# Fitting an antibody Fv to a Myxococcota peptidylprolyl isomerase

This site posed a mixed chemical problem. An arginine- and proline-rich loop offered charges and backbone groups that need polar partners, while nearby methionine, valine and phenylalanine side chains offered nonpolar surface. A binder had to accommodate both.

The target was a peptidylprolyl isomerase from Myxococcota, possibly one domain of it: MGAKHLLVMYAGSRRAPPHVTRSRDEARALAEQALKRAQQGARFEDLVAQYSDEPGAAGRGGDLGRFPKGAMVREFEQALENVAVGALSGVVETPFGFHVIVRTH

The starting Fv was: VH: EVQLVESGGGLVKPGGSLKLSCAASGFTFSKVWMSWVRQSPEKRLEWVAEVNQDGSYKYYPDTLTGRFTISRDNAKNTLYLEMTSLRSEDTAMYYCASDNSWIDYWGQGTLVTVSA VL: DIVMTQSPSSLAVSVGEKVTMSCRSSQSRWQQSYGGGRVAWFQQKPGQSPKMLIYWTSNRASGVPDRFTGSGSGTDFTLTISSVQAEDLAVYYCKQSSIYITFGGGTKLEIK

Structure prediction before any mutation:
Amino acid sequence: MGAKHLLVMYAGSRRAPPHVTRSRDEARALAEQALKRAQQGARFEDLVAQYSDEPGAAGRGGDLGRFPKGAMVREFEQALENVAVGALSGVVETPFGFHVIVRTH
Amino acid sequence: EVQLVESGGGLVKPGGSLKLSCAASGFTFSKVWMSWVRQSPEKRLEWVAEVNQDGSYKYYPDTLTGRFTISRDNAKNTLYLEMTSLRSEDTAMYYCASDNSWIDYWGQGTLVTVSA
Amino acid sequence: DIVMTQSPSSLAVSVGEKVTMSCRSSQSRWQQSYGGGRVAWFQQKPGQSPKMLIYWTSNRASGVPDRFTGSGSGTDFTLTISSVQAEDLAVYYCKQSSIYITFGGGTKLEIK
């Protein structure tokens, strides 16, 4: 599989840094906003730069490359199984926060 | 003052089981991700298990999955590690630790020795 | 799994000298996700538990002296001690945290 993603963290999510103070509900709302903008034609790499809390994501445009089964958390991979190559996921929750995912392979 | 105090280590034969405990005080235990980290006689540090605030997410390295179980009781401010099918390579000092990137709480460790 | 390789395995310096030690992660884009592209550095003095010096590559933990500096990006990370003191005798470990947590093998610092 292959994907790009953005990750919106919340206070207390896995690996969340101390400067992330938003609630879980606020994080979901931001991820839904990012998804809507992607569906309306915004460049995904720009949305990564604006919304993603993942370290270094802006420099990679959110790109994860290709990865084997089991490399990502279960919730992430299960969401991708239902996404066509080139398509967007919905908002996906993992222990790390809320994702918007583009399947690339 | 923050304290993490491990207990339950000891000498056990291969194939045996142990349950470690870690008593926490001086912080809001229920708001902190917790982990177990072990240190071998060769001084190698190895992450063993991680659990989120309410115990709903538990993570282990692939090599330990199925043998070790992390759990927590937030009413008692206690973290647990249940170890089964113990092997000689599980001999180590076992530390209870916080698992937040900027919070650095460690216990003093409890020694587990697996020997025939 | 992400492998963290530390070098040197040991070194000896005099008080006042500068020390640099390194930590390299195995390279893959997905292995750098979830924070795997950032490291923490720990100090373990003889008979003590590990103590965090640096988190997120370059942030000093509370109470850590200014002589400790972390840096790096991608797969290559360094810890620098600008002027070593006698109390810095320890083993130093790097750690990455993603889905998995992985420590380096350690660098033993001795004082001549």

All structures and binding outcomes here were computed, not measured. Numbering is sequential along each chain, not by an antibody scheme. Each mutant was made from, and compared with, the best design so far, called the parent.

## Heavy-chain p.Trp33Tyr + light-chain p.Trp30Ile

This mutant was predicted to be a much weaker binder than the parent. Heavy-chain Trp33 had hydrogen-bonded to the target's Gly12 backbone and packed against its Arg14. Light-chain Trp30 had paired backbones with target Leu64 and covered Phe67, Pro68 and Ala71. Losing two broad rings plausibly cost packing, but the mutant gave no reliable pose to check.

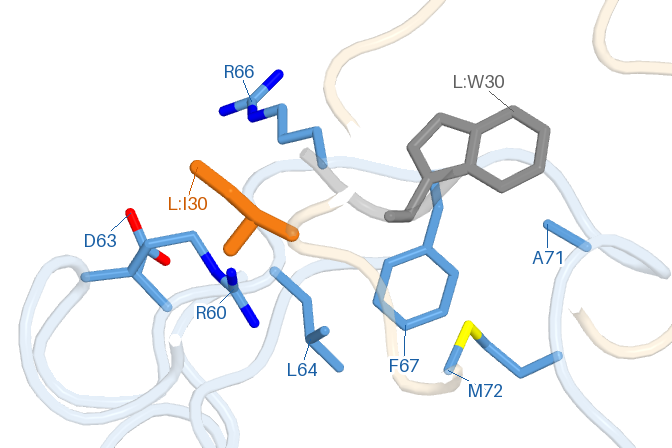
Light-chain p.Trp30Ile, overlaid on the earlier pose near target Leu64, Phe67 and Ala71, with the old side chain gray, the new one orange and target residues blue. Dashes in these pictures mark polar contacts in a single prediction; the text follows the consensus of the predictions, so the two can differ.

## Heavy-chain p.Tyr59Phe + light-chain p.Ser97Arg

Predicted binding was severely impaired. Heavy-chain Tyr59 had lain against target Arg14 and Pro95, and light-chain Ser97 against target Arg15. Phenylalanine removes only a hydroxyl, whereas arginine puts positive charge beside positive charge. Repulsion was therefore a reasonable suspect, though the mutant's placement was too uncertain to confirm it.

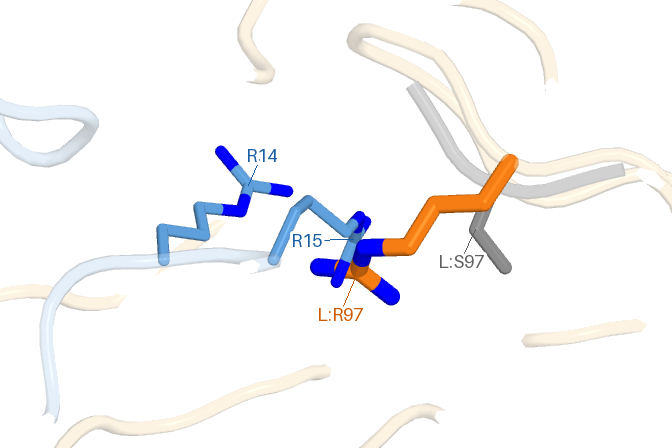
Light-chain p.Ser97Arg, overlaid on the earlier pose beside target Arg14 and Arg15.

## Heavy-chain p.Tyr57Thr + light-chain p.Ile99Phe

Grafting these mutations onto the parent loosened its modelled grip. Heavy-chain Tyr57 had rested on target Pro95. Light-chain Ile99 had packed against target Met72, Val73 and Phe96, with a backbone hydrogen bond to Arg14. Threonine may have been too short, or phenylalanine too bulky; no dependable pose emerged.

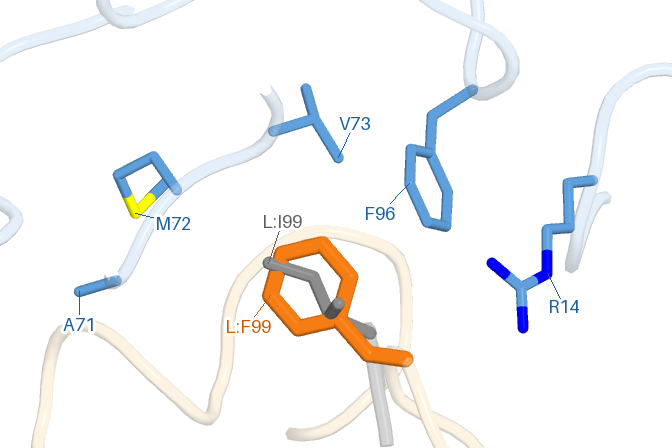
Light-chain p.Ile99Phe with target Arg14, Met72, Val73 and Phe96.

## Light-chain p.Ser33Pro + p.Ser97Tyr

The predicted grip neither tightened nor loosened appreciably, and the parent was kept. Light-chain Pro33 packed against target Leu64 and Met72, which serine had only grazed, and Tyr97 maintained the contact with target Arg15. The backbone bond to target Leu64 shifted from light-chain Trp30 to Gln31. Position 97 could apparently accommodate a large neutral ring.

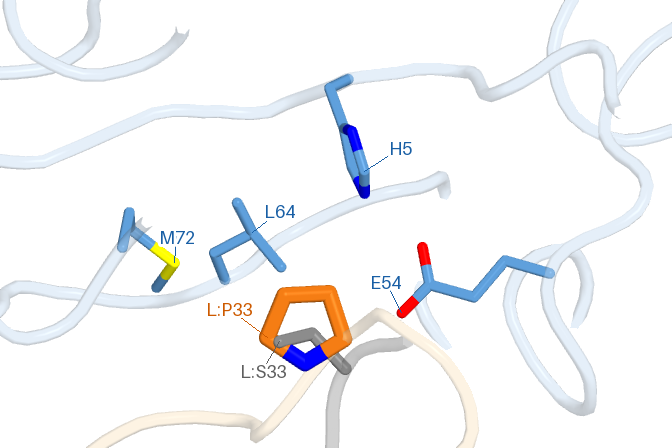
Light-chain p.Ser33Pro with target His5, Glu54, Leu64 and Met72.

## Heavy-chain p.Gln53Leu + light-chain p.Trp56Tyr

In the model, these mutations left binding about the same, and neither was kept. Heavy-chain Leu53 replaced a hydrogen bond to the target's Gly12 backbone with simple packing. Light-chain Trp56 had covered target Pro17, Pro18 and His19, while tyrosine just brushed Pro17. Those contacts may have been dispensable, or offset by heavy-chain Trp33 newly touching target Ser13.

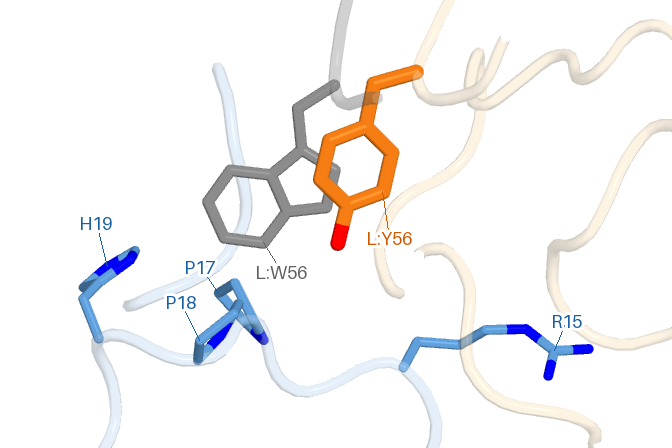
Light-chain p.Trp56Tyr with target Pro17, Pro18 and His19.

## Light-chain p.Ile99Val + p.Ile101Lys

With these mutations, the complex was expected to be far less stable. Valine shortened the side chain that had met target Met72, Val73 and Phe96. Lysine introduced positive charge where light-chain Ile101 had packed against target Arg15. Either could have hurt, and the mutant could not be placed with confidence.

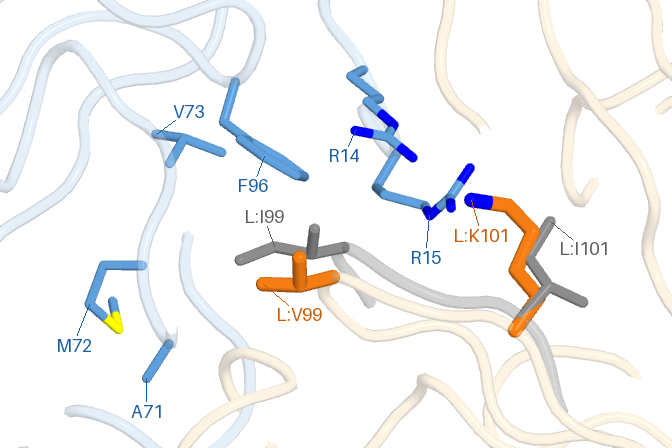
Light-chain p.Ile99Val + p.Ile101Lys, overlaid on the earlier pose with target Arg15, Met72, Val73 and Phe96.

## Light-chain p.Ser33Ala + p.Ser97Ala

This mutant was predicted to be the stronger binder and became the parent. Light-chain Ala33 skimmed target Glu54, Leu64 and Met72, as serine had, and also His5. Ala97 still packed against target Arg15. Such similar contacts explained little. Removing hydroxyls may have lowered the cost of shedding water, but neither mutation was tested alone.

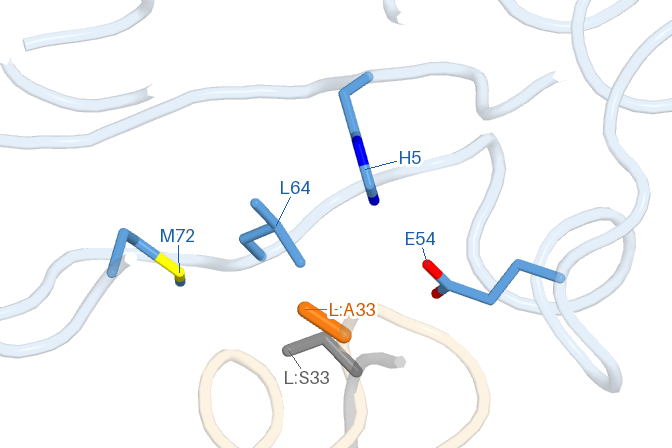
Light-chain p.Ser33Ala with target His5, Glu54, Leu64 and Met72.

## Heavy-chain p.Tyr59Glu + light-chain p.Ser98Arg

Computed binding was impaired relative to the new parent. Heavy-chain Glu59 stayed against target Arg14 but lost Pro95, while heavy-chain Tyr57 gained a hydrogen bond to that arginine. Light-chain residue 98 kept its backbone bond to target Arg15, though its new positive charge may have been unwelcome there.

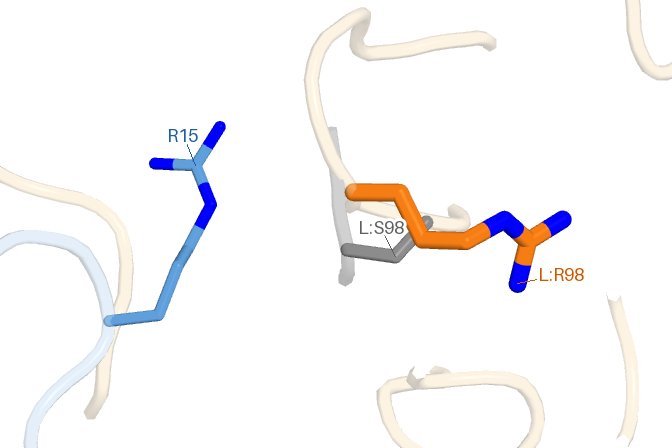
Light-chain p.Ser98Arg beside target Arg15.

## Heavy-chain p.Ile103Asp + light-chain p.Ser98Arg

Adding this pair to the parent greatly loosened its predicted grip. Light-chain Arg98 again kept the backbone bond, and heavy-chain residue 103 had no persistent target contact in either form. Despite some new contacts elsewhere, light-chain Arg29 lost its salt bridge to target Asp63, and both it and Trp30 lost packing on target Leu64. Aspartate may have acted indirectly, by disturbing CDR-H3.

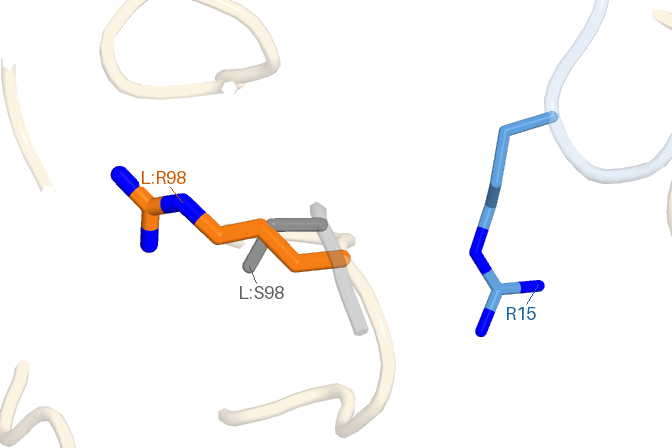
Light-chain p.Ser98Arg with target Arg15.

## Heavy-chain p.Tyr59Asn + light-chain p.Arg38Tyr

The modelled grip of this mutant loosened. Heavy-chain Asn59 gave up tyrosine's packing on target Arg14 and Pro95, and light-chain Tyr38 lost arginine's slight touch on target Pro55. Target Arg14 gained a salt bridge with heavy-chain Asp99 but lost its bond to the light-chain Ile99 backbone. Which change mattered was unclear.

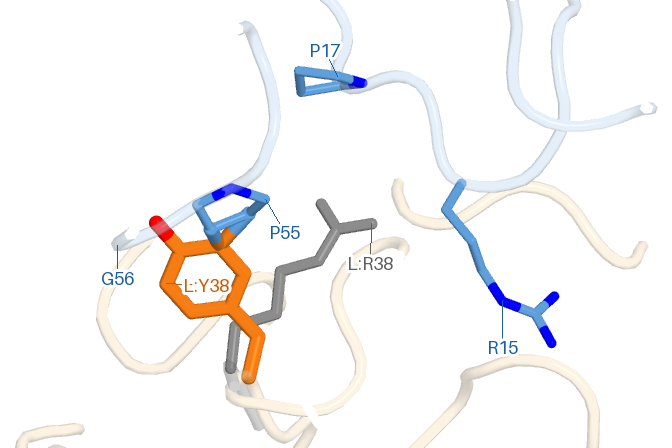
Light-chain p.Arg38Tyr with target Arg15, Pro17 and Pro55.

## Light-chain p.Tyr34His + p.Ala97Val

In the model, these mutations left the Fv much worse at binding. Light-chain Tyr34 had packed against target Met72, Val73, Phe96 and His99 and hydrogen-bonded to the Val73 backbone. Its own backbone had bonded to target Glu54. The smaller, more polar histidine kept only the Glu54 and Phe96 contacts, suggesting an underfilled pocket. Light-chain Val97 still met target Arg15.

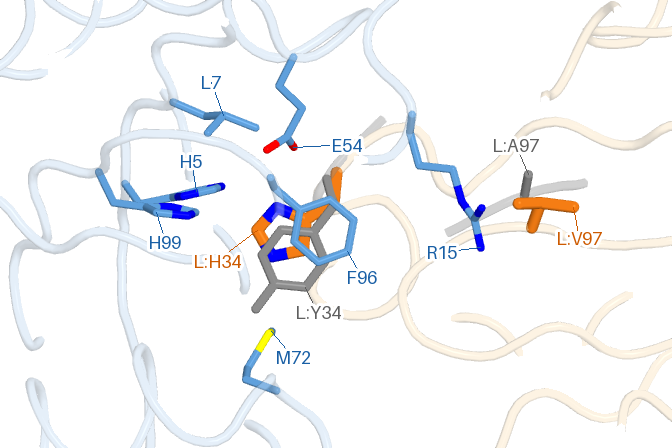
Light-chain p.Tyr34His + p.Ala97Val with target Arg15, Glu54, Met72, Phe96 and His99.

## Light-chain p.Tyr34Trp + p.Ser98Gly

The resulting complex was expected to be about as stable as before, so the parent stayed. Light-chain Trp34 lost the hydrogen bond to target Val73 but retained tyrosine's packing and added target His5, Phe76 and Thr94. Extra packing may have compensated for the bond. Light-chain Gly98 still bonded to target Arg15 through its backbone, which required no side chain.

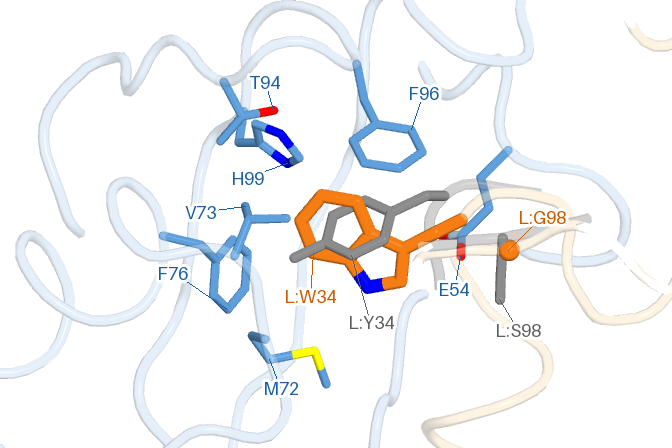
Light-chain p.Tyr34Trp + p.Ser98Gly with target Met72, Val73, Phe76, Thr94, Phe96 and His99.

## Light-chain p.Tyr34His + p.Ala97Ser

This mutant was predicted to be a weaker binder than the parent. Light-chain His34 packed against target Met72, Val73, Phe76 and Phe96 but made neither of tyrosine's hydrogen bonds. The restored Ser97 touched target Arg15. The loss was milder than in the otherwise identical Val97 mutant, hinting that branching next to the backbone suited position 97 poorly.

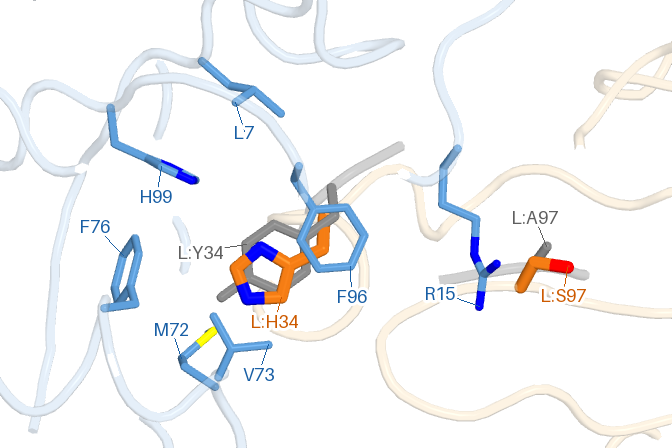
Light-chain p.Tyr34His + p.Ala97Ser with target Arg15, Met72, Val73, Phe76 and Phe96.

## Heavy-chain p.Tyr59Ala + light-chain p.Tyr34His

Predicted binding was impaired. Heavy-chain Ala59 lost target Pro95 and hardly reached Arg14, which heavy-chain Tyr57 now engaged. Light-chain His34 contacted target Glu54, Phe76, Phe96 and His99 but lost Met72 and Val73. Three setbacks with different partners made histidine a likely liability, although it was never isolated.

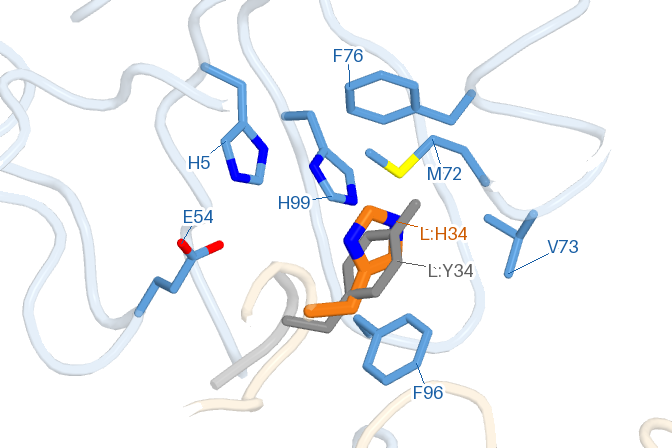
Light-chain p.Tyr34His with target Glu54, Met72, Val73, Phe76, Phe96 and His99.

## Light-chain p.Gln32Asp + p.Ala33Arg

Grafting these onto the parent sharply loosened its computed grip. Light-chain Asp32 lost glutamine's faint contacts with target Glu54 and Arg60, while Arg33 packed on target Leu64. Light-chain Arg29 let go of target Asp63 and Leu64, and Tyr34 lost packing on target Val73. The new charges and bulk may have unseated CDR-L1.

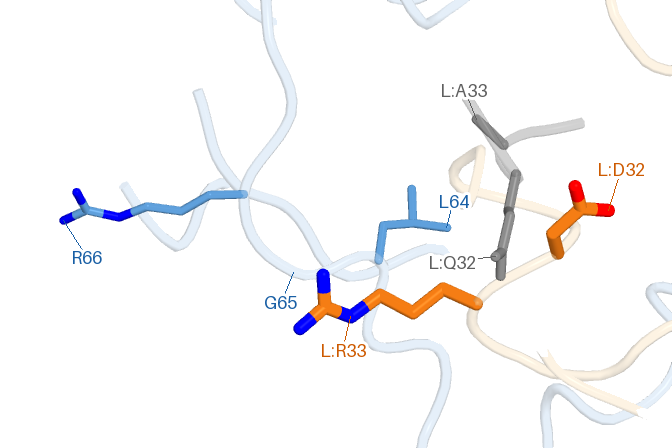
Light-chain p.Gln32Asp + p.Ala33Arg, with the old binder overlaid on the new pose near target Leu64, Gly65 and Arg66.

## Light-chain p.Tyr34Asn + p.Gly35Glu

The predicted grip loosened drastically. Light-chain Asn34 merely grazed target Glu54 and Pro55, abandoning the nonpolar pocket. Glu35 lost glycine's marginal contact with those same two residues, perhaps through repulsion from the target's glutamate. Light-chain Arg29 and Trp30 also lost packing on target Leu64, and the salt bridge to target Asp63 broke.

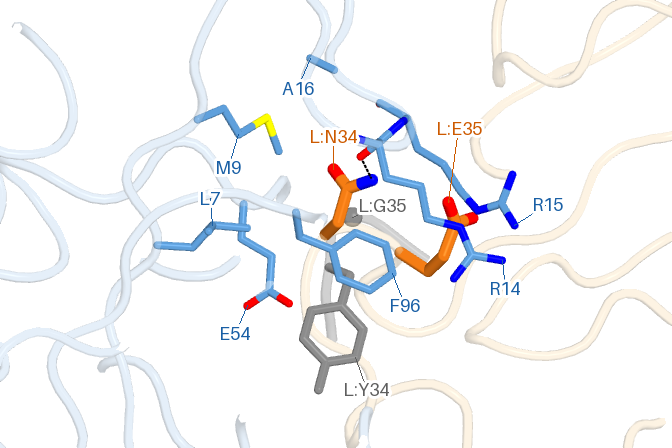
Light-chain p.Tyr34Asn + p.Gly35Glu with target Leu7, Met9, Glu54 and Phe96.

## Heavy-chain p.Tyr59Glu + p.Asp104Glu

In the model, these mutations left the Fv far better at binding, and both were kept. Neither glutamate contacted the target consistently, so tyrosine's packing on target Arg14 and Pro95 was lost.

CDR-H3 contacts shifted, however. Heavy-chain Ser101 gained target Pro18, and Trp102 traded target Ala16 and Pro18 for packing and a hydrogen bond to the backbone at Arg15. Heavy-chain Asp99 lost its salt bridge to target Arg15 and paired with Arg14. Loop rearrangement or added negative charge near the arginines may have helped, but the contacts did not settle it. Since Glu59 had also appeared in a mutant predicted to bind worse, it could not be credited alone.

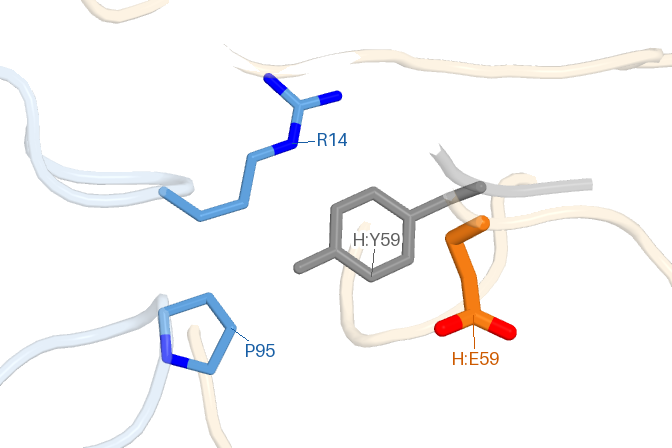
Heavy-chain p.Tyr59Glu with target Arg14 and Pro95.

## What the predictions favored at this site

The best design carried light-chain p.Ser33Ala + p.Ser97Ala and heavy-chain p.Tyr59Glu + p.Asp104Glu. It had a confidently modelled interface and was predicted to bind far better than the starting Fv.

Its sequence was: VH: EVQLVESGGGLVKPGGSLKLSCAASGFTFSKVWMSWVRQSPEKRLEWVAEVNQDGSYKEYPDTLTGRFTISRDNAKNTLYLEMTSLRSEDTAMYYCASDNSWIEYWGQGTLVTVSA VL: DIVMTQSPSSLAVSVGEKVTMSCRSSQSRWQQAYGGGRVAWFQQKPGQSPKMLIYWTSNRASGVPDRFTGSGSGTDFTLTISSVQAEDLAVYYCKQASIYITFGGGTKLEIK

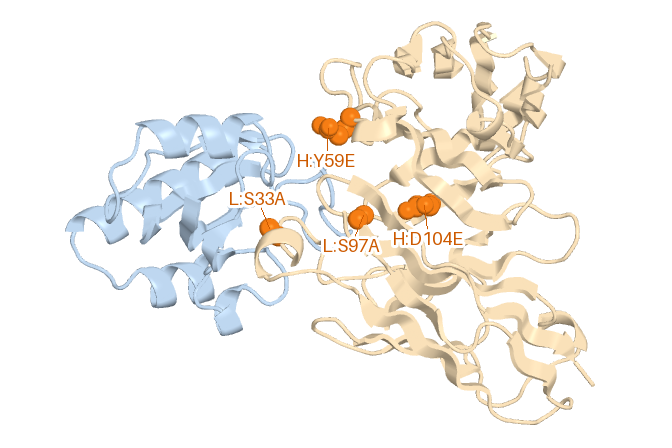
The final complex, with the target pale blue, the binder pale orange and side chains changed from the start as orange spheres.

Around target Arg14 and Arg15, the predictions favored acidic partners and neutral packing. Heavy-chain Glu50 and Asp99 supplied salt bridges, while heavy-chain Trp33 and Trp102 combined broad rings with hydrogen bonds to the target backbone. Light-chain Ala97 and Ile101 packed against target Arg15, and position 98 contributed through its backbone. Heavy-chain position 59 did not need a ring when glutamate there was paired with Glu104.

At target Met72, Val73 and Phe96, they favored a large aromatic at light-chain 34, either tyrosine or tryptophan, with isoleucine retained at light-chain 99. Light-chain Trp30 covered target Leu64, Phe67, Pro68 and Ala71, Arg29 paired with target Asp63, and a small neutral residue suited light-chain 33.

All of this came from paired mutations, so individual effects remained inferences. The predictions argued against positive charge at light-chain 97, 98 or 101, smaller polar residues at light-chain 34, new charges at light-chain 32, 33 or 35, and shrinking heavy-chain Trp33 and light-chain Trp30 together.